# Designing a minibinder against a HicB family protein

The target is a HicB family protein from Gammaproteobacteria, possibly just one domain of it.

Target sequence: MLQRYPVDLTLAEDGTIVAQAVDLPEALTFGDTEAEALATVRDALHVALTGYLEDRRDIPAPSRPKRGQQSIALDPTTALKLGIYRGMREHGITQAALAEQLAIDARQVRRILDLDHNTRLDHLEAALAVVGKRLVIDLVDRVA

Starting binder, 63 residues: MTELERLAERALVYYRRRLRYWRRRGSKRYARLKPHFRRLVRQLRRNLSDEAVRRIFERARRR

Predicted structure:
């Protein structure tokens, strides 16, 4: 359920920031500032997660952040697609079964599970329902 | 072996395998992953001797 992955940021001798996603070692990259390193590792994490979906692997759950760790949020759409994917694996629902239950073709199912494809929210909600999940959205004020 | 070297070796195993796979398939994800690999290589060369870099690459290749 959590959409945030903890990240270790480490200052290298040359002043470069090393960013490593704690739960997906594949997401290791660099930036010249903390902000750049966080943005860069978010992208590296996104790409790593794409690989997990393509390989039909279990996606590591986010650890709780430890003191001194930062975290990165996934895009809402990416988080919903991961929720659909995890729900499919939890319940043994194949892509073919999802297509049948939604009355859509295989290409549309691949798009739903493609982290780089813009999928309409109503399509995401329909897929979530198939895997027994309900979407709840909460908006909070930004802290200045 | 420093923590950076350990993390880098693990990341290199991933990057080499995934880059080869996506290149072979003509996937647009190759272009998205490659900058992270290039940043890793650049960083290793800035912080380590050529010999240390070669050892890390060799260990990653064997895995």

All structures and outcomes here come from computed predictions of the interface, not from measurements of binding.

## Round 1: L7I and K28L

Binder L7, in helix 1, rests against target Q20, while K28, in helix 2, grazes target D116. Replacing both is predicted to destabilize the complex greatly, so the starting binder remains the working design. I7 contacts target L28 instead, and binder L28 has no lasting partner. Isoleucine's branching near the backbone may suit the helix poorly, but the contacts do not explain so large a loss.

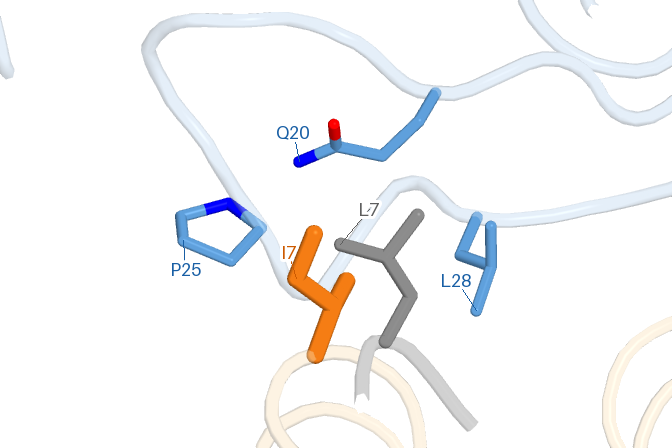
L7I near target Q20, P25 and L28, with the old side chain gray, the new one orange and target residues blue. Here and below, any dashes link polar atoms that lie close in one sampled model; some don't hold up in repeat predictions, and the text doesn't count them.

## Round 2: L4E and R46H

Binder L4 lies against V18 in a target strand, and R46 forms a salt bridge with target D14. The pair is predicted to be neutral and is not kept. E4 loses steady contact, H46 merely touches D14, and binder Q43 loses its hydrogen bond to target T16. Neither original contact appears essential.

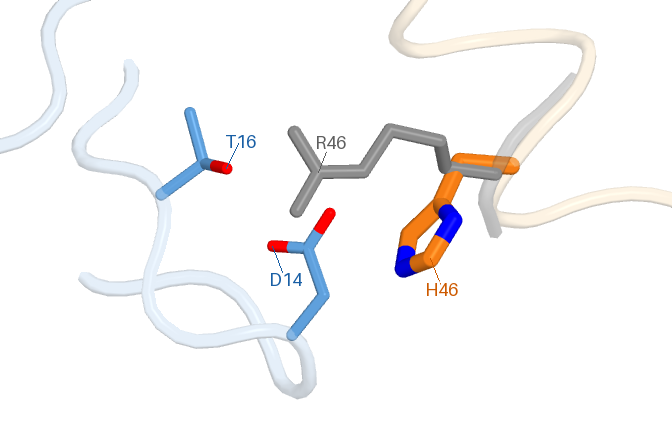
R46H beside target D14 and T16.

## Round 3: R32H and L33I

In binder helix 2, R32 bridges to target D43 and D116, hydrogen-bonds to H46 and lies along V47. Its neighbor L33 also touches target V47. The calculation strongly disfavors these substitutions and finds no reliable binding arrangement. Histidine is shorter than arginine and mostly uncharged, so it probably cannot hold both aspartates, although L33I may contribute.

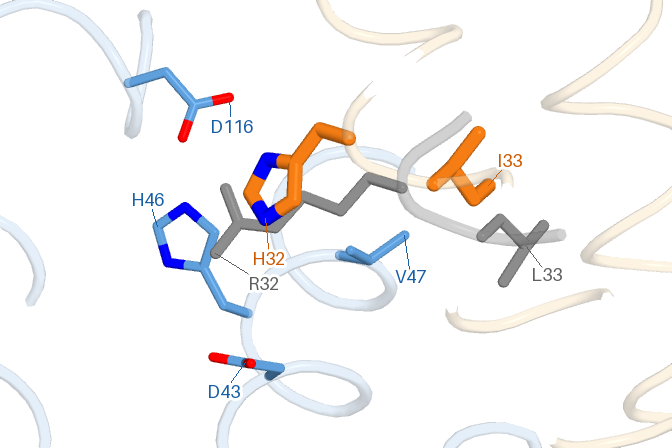
R32H and L33I with target D43, H46, V47 and D116.

## Round 4: L7Y and R32H

Binder L7 contacts target Q20, and R32 links target D43 and D116. This combination is expected to hurt badly, and the binder cannot be placed with confidence. R32H is common to this round and the previous one, making it the likelier cause, but the bulky tyrosine is not cleared.

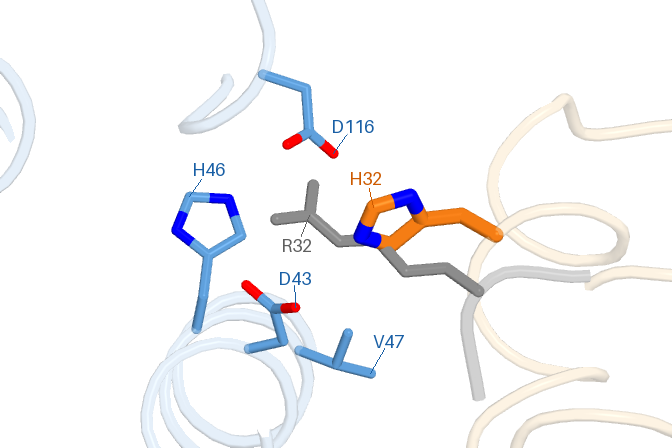
R32H with target D43, H46, V47 and D116.

## Round 5: R32W and N47K

Binder R32 again gives up its place between the two target aspartates, while N47 only brushes target A12, E13 and D14. The change is predicted to be highly deleterious, leaving no dependable model of the complex. Tryptophan offers surface but no positive charge, which plausibly matters in so acidic a site. The effect of N47K cannot be separated.

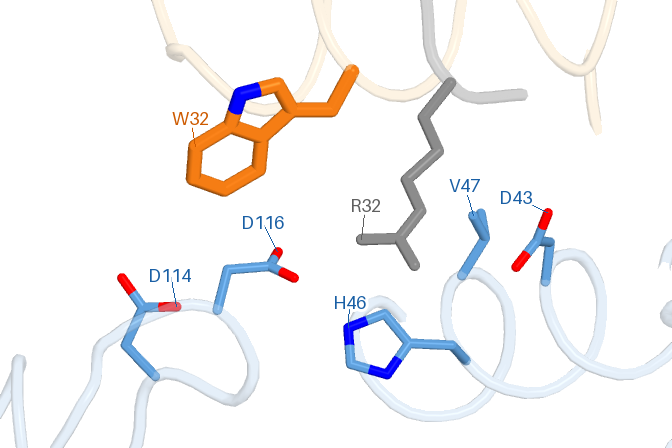
R32W among target D43, H46, V47, D114 and D116.

## Round 6: R32K and H36Q

One helical turn from R32 and its salt bridges, binder H36 hydrogen-bonds to target T29 and D43 and nestles against T40 and A44. Substituting both is predicted to destabilize the complex severely. K32 retains only the bridge to D116, and Q36 skims D43, A44 and V47. Both direct links to D43 are gone, which may outweigh new contacts elsewhere. Lysine keeps the charge but lacks arginine's broad, multiply hydrogen-bonding tip.

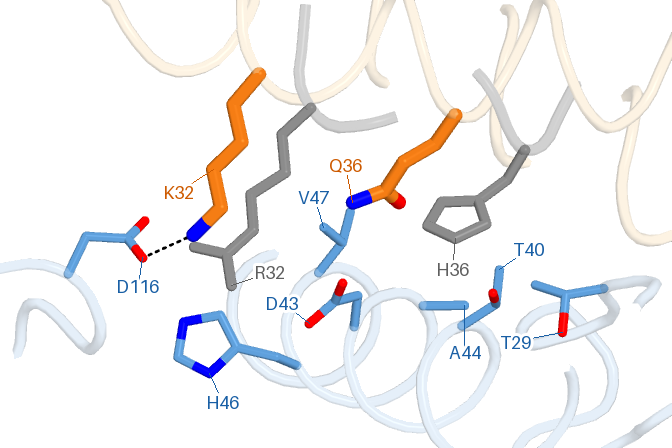
H36Q and R32K with target T29, T40, D43, H46, V47 and D116.

## Round 7: R18E and R29N

Binder R18 pairs with target D55 and touches G51. Binder R29 lies on target T50 and forms salt bridges with E54, D114 and D116. The substitutions are strongly disfavored, and no trustworthy arrangement emerges. Reversing one positive charge and removing another probably spoils the match to this acidic surface.

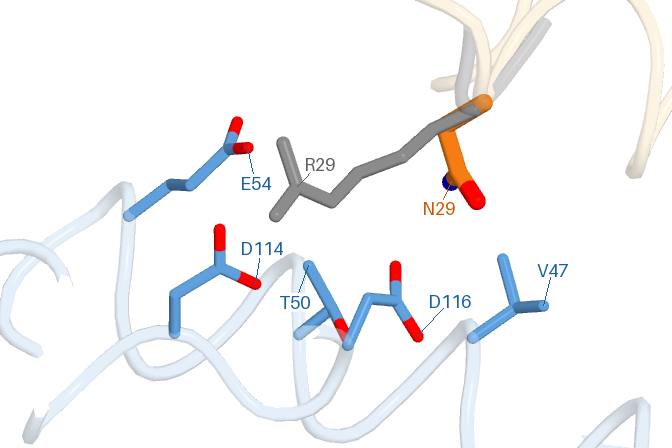
R29N, overlaid on the earlier design's pose, near target T50, E54, D114 and D116.

## Round 8: A8W and W22R

In binder helix 1, A8 lightly touches target L28, while W22 covers target V47 and E54 and hydrogen-bonds to the latter. The pair is expected to hurt greatly, with the binder's placement left uncertain. Tryptophan may crowd position 8, or position 22 may need its ring. An extra arginine near acidic residues is evidently no guarantee.

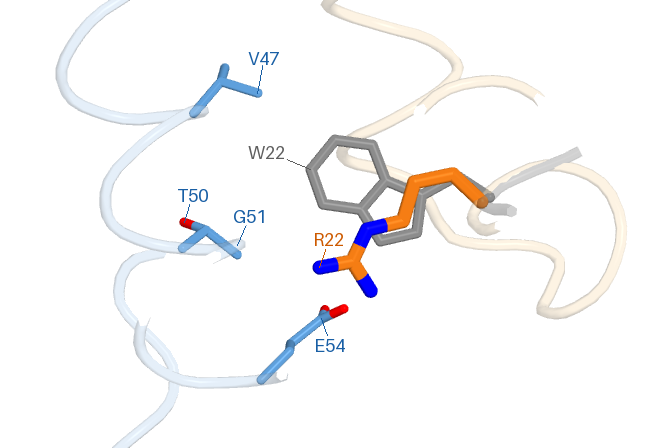
W22R, overlaid on the earlier design's pose, near target V47, T50, G51 and E54.

## Round 9: L4F and K28L

Binder L4 contacts target V18, and K28 sits at the fringe near target D116. These substitutions are predicted to stabilize the complex, and the variant becomes the working design. F4 reaches both V18 and F30 of the target, though binder R32 loses its hydrogen bond to target H46. The larger ring plausibly covers more nonpolar strand surface. Binder L28 again lacks a steady partner, and its presence here casts suspicion on L7I in round 1.

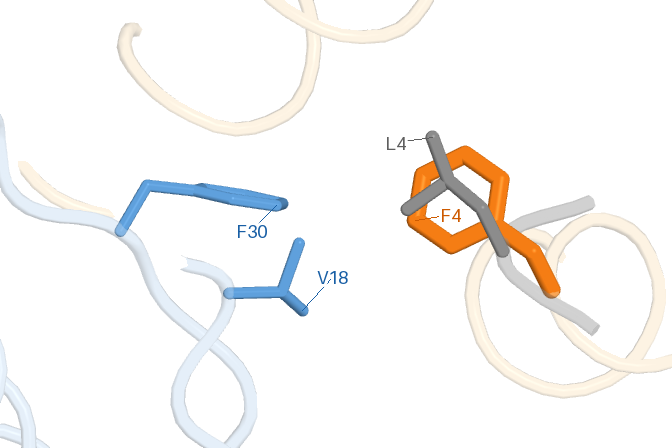
L4F with target V18 and F30.

## Round 10: A11K and R39V

Binder A11 started out against target L28, and R39 against target F30 and T40. The calculation strongly disfavors replacing them and yields no convincing complex. A long, charged lysine may not fit where alanine sits close to the target, while valine lacks arginine's reach. Either could be responsible.

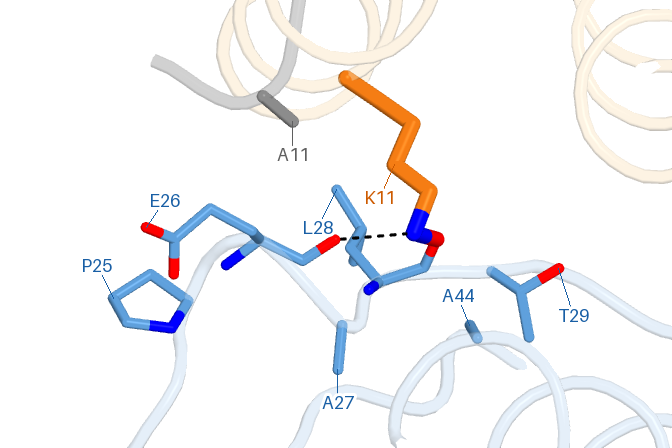
A11K among target P25, E26, A27, L28, T29 and A44.

## Round 11: Y21G and R32L

Binder Y21 grazes target E54, while R32 still bridges target D43 and D116. The pair is predicted to be very deleterious, and the binding arrangement is unresolved. Leucine cannot form salt bridges, and glycine may loosen helix 1. Every replacement of R32 has accompanied a large predicted loss, though always alongside another substitution.

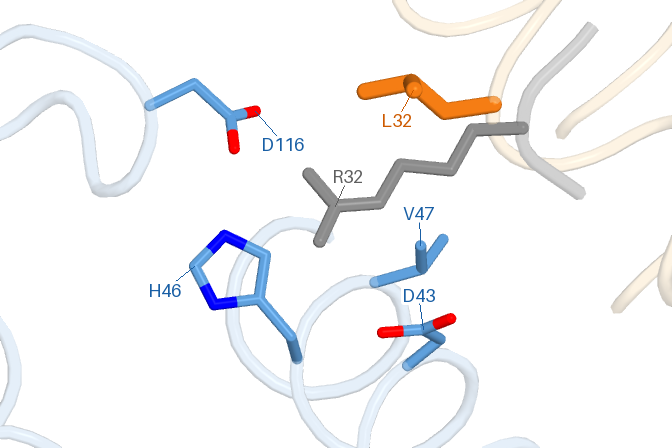
R32L with target D43, H46, V47 and D116.

## Round 12: W22Y and Q43L

Binder W22 touches target V47 and hydrogen-bonds to E54, and binder Q43 rests on target T16 and F30. This change is favored by the calculation and enters the working design. Y22 preserves the bond to E54, while L43 settles against target V18, L28, T29 and F30. Leucine probably suits this largely nonpolar patch better than glutamine, though neither substitution is tested alone. Nearby, binder F4 leaves target F30, and Y15 shifts its hydrogen bond from the backbone of target L28 to that of E26.

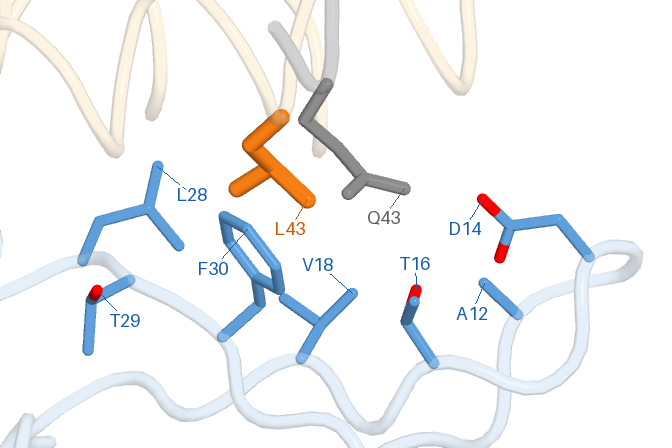
Q43L with target T16, V18, L28, T29 and F30.

## Round 13: Y14W and N47L

Binder Y14 lies against target E26 and A48, and N47 just reaches target A12. The substitutions are expected to help, and both join the working design. W14 keeps the same partners, L47 brushes target A12, D14, T16 and V18, and binder R46 gains a hydrogen bond to target T16. A broader ring and a more nonpolar edge may improve the fit, but the credit cannot be divided.

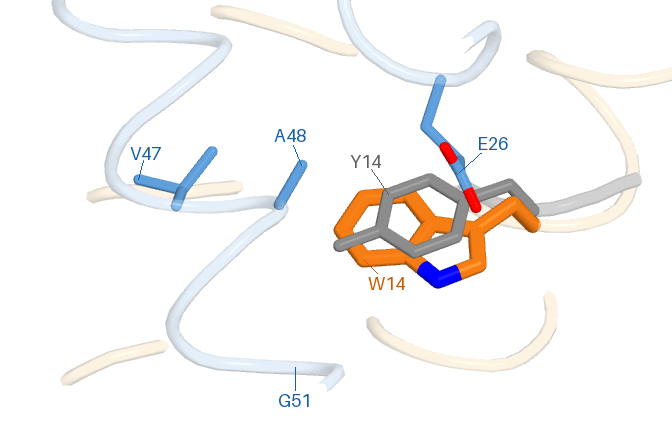
Y14W with target E26, V47, A48 and G51.

## Round 14: L7S and L40E

Binder L7 now only skims target Q20, P25 and L28, whereas L40 sits against target L28. The pair is predicted to destabilize the complex and is dropped. S7 gains a hydrogen bond to Q20, but E40 makes only slight contact with L28. Placing a carboxylate beside a nonpolar patch probably costs more than that bond returns.

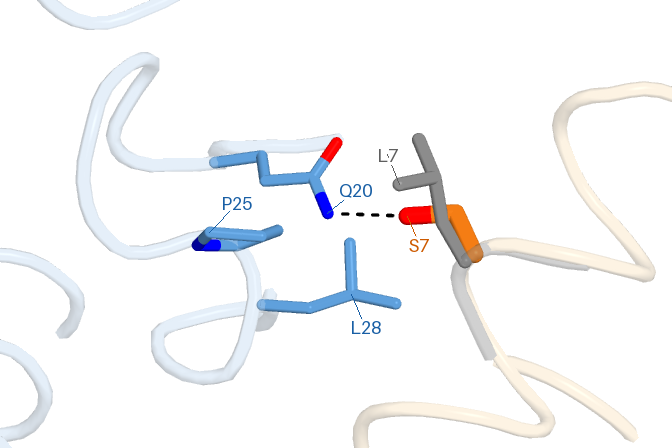
L7S near target Q20, P25 and L28.

## Round 15: L7A and Y21K

Binder L7 has loose contacts around target Q20, and Y21 has no consistent partner. The result is predicted to be neutral, so the working design stands. A7 stays in light contact, K21 forms a salt bridge with target D55, and binder R10 leaves target P25. Gains and losses may cancel. Apparent tolerance of a small residue at position 7 also points toward L40E as the problem in round 14.

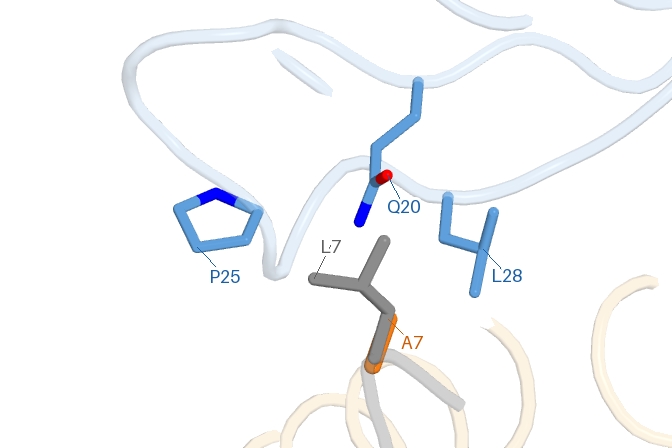
L7A near target Q20, P25 and L28.

## Round 16: R29Y and A31R

Binder R29 engages target E54, D114 and D116, while A31 makes no regular contact. These substitutions are disfavored and set aside. Y29 lies along target V47, T50 and G51 and hydrogen-bonds to the backbone there, but R31 finds no partner. Binder R18 and Y22 also lose their bonds to target E54, and R18 approaches the like charge of target R57. The new contacts apparently cannot replace the charged network.

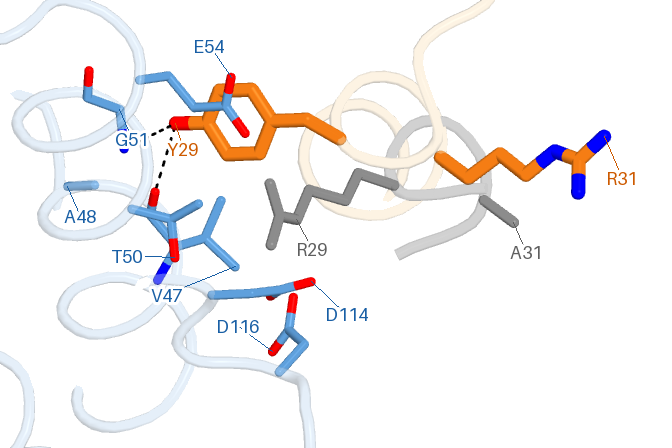
R29Y and A31R with target V47, T50, G51, E54, D114 and D116.

## Round 17: L33V and H36Q

Binder L33 touches target V47, and H36 hydrogen-bonds to target D43 while contacting A44 and V47. The pair is expected to make little difference and is not carried forward. V33 still reaches V47, and Q36 bonds to both D43 and the backbone of target T40. Glutamine seems an adequate donor here, which implicates R32K in round 6, although the surrounding design has since changed.

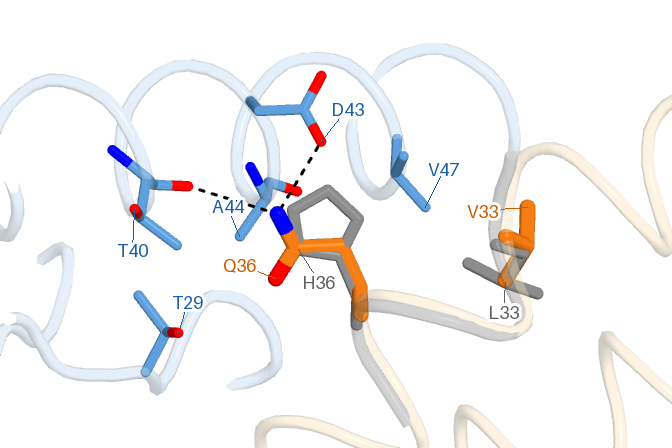
H36Q and L33V with target T29, T40, D43, A44 and V47.

## Round 18: Y15I and H36E

Binder Y15 hydrogen-bonds to the backbone of target E26, and H36 to target D43. Replacing them is predicted to be strongly deleterious. I15 loses steady contact, and E36 only grazes target T40. Isoleucine has no hydroxyl to offer, and glutamate, unlike the similarly shaped glutamine, probably repels D43.

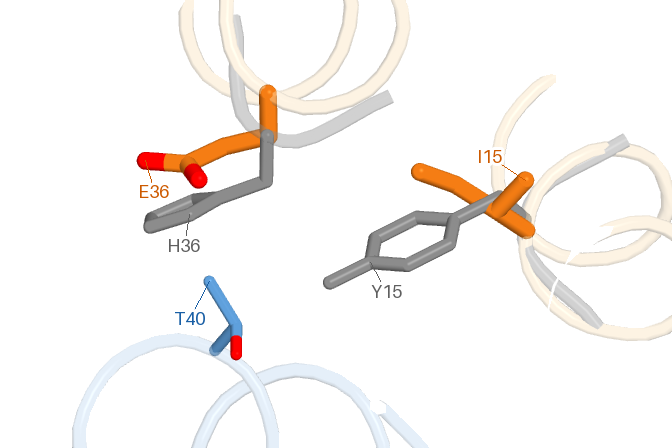
H36E and Y15I, with the old binder overlaid on the new pose, near target T40.

## Round 19: R29F and R39K

Binder R29 holds target E54, D114 and D116. Binder R39 bridges to target E36, contacts F30 and T40, and hydrogen-bonds to the F30 backbone. The pair is expected to hurt and is not adopted. K39 keeps all but the backbone bond. F29 covers target V47, T50 and G51, but the network around E54 unravels as in round 16, suggesting that losing R29 is the main cost.

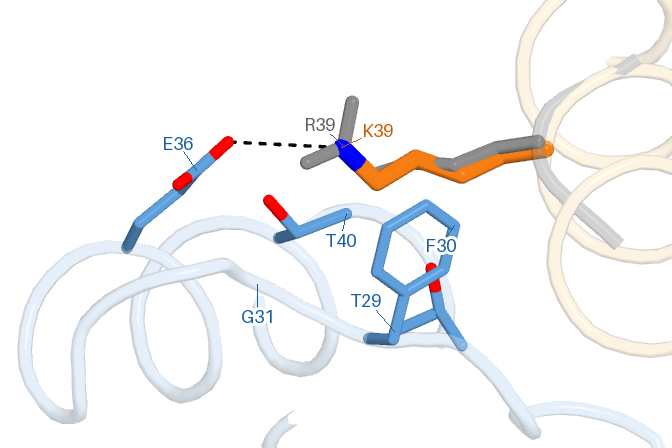
R39K with target T29, F30, G31, E36 and T40.

## The resulting design

The best design overall comes from round 13 and carries L4F, Y14W, W22Y, K28L, Q43L and N47L. It is predicted to be far better than the starting binder, with a confidently modelled interface.

Final sequence: MTEFERLAERALVWYRRRLRYYRRRGSLRYARLKPHFRRLVRLLRRLLSDEAVRRIFERARRR

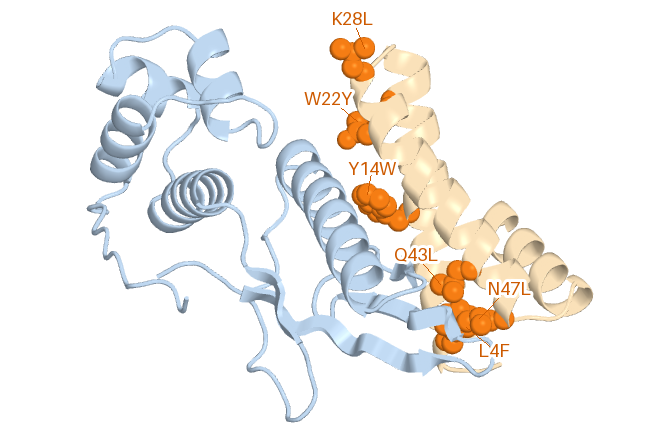
The final complex, with the target pale blue, the binder pale orange and side chains that differ from the start as orange spheres.

## What this target wants from a binder

Because substitutions came in pairs, preferences at single positions are inferences. The predictions favor arginines facing the target's acidic surface: binder R32 for target D43 and D116, and R29 for E54, D114 and D116. Binder R18 extends this network to target D55, and R39 reaches target E36.

They also favor nonpolar side chains at binder positions 4, 40 and 43, facing the target's strands around V18, L28 and F30. In helix 1, the preferred design has aromatic residues: W14 against target A48, and Y15 and Y22 donating hydrogen bonds to the target's E26 backbone and E54. Binder position 36 appears to need an uncharged donor for target D43, either histidine or glutamine, while position 33 accepts leucine or valine against target V47.

The calculations argue against replacing binder R32, even with lysine, exchanging R29 for an aromatic ring, or placing acids at positions 18, 36 and 40. Bulky residues at positions 8 and 11 also look risky. Across these rounds, the predicted gains come with better nonpolar coverage around an intact charged network.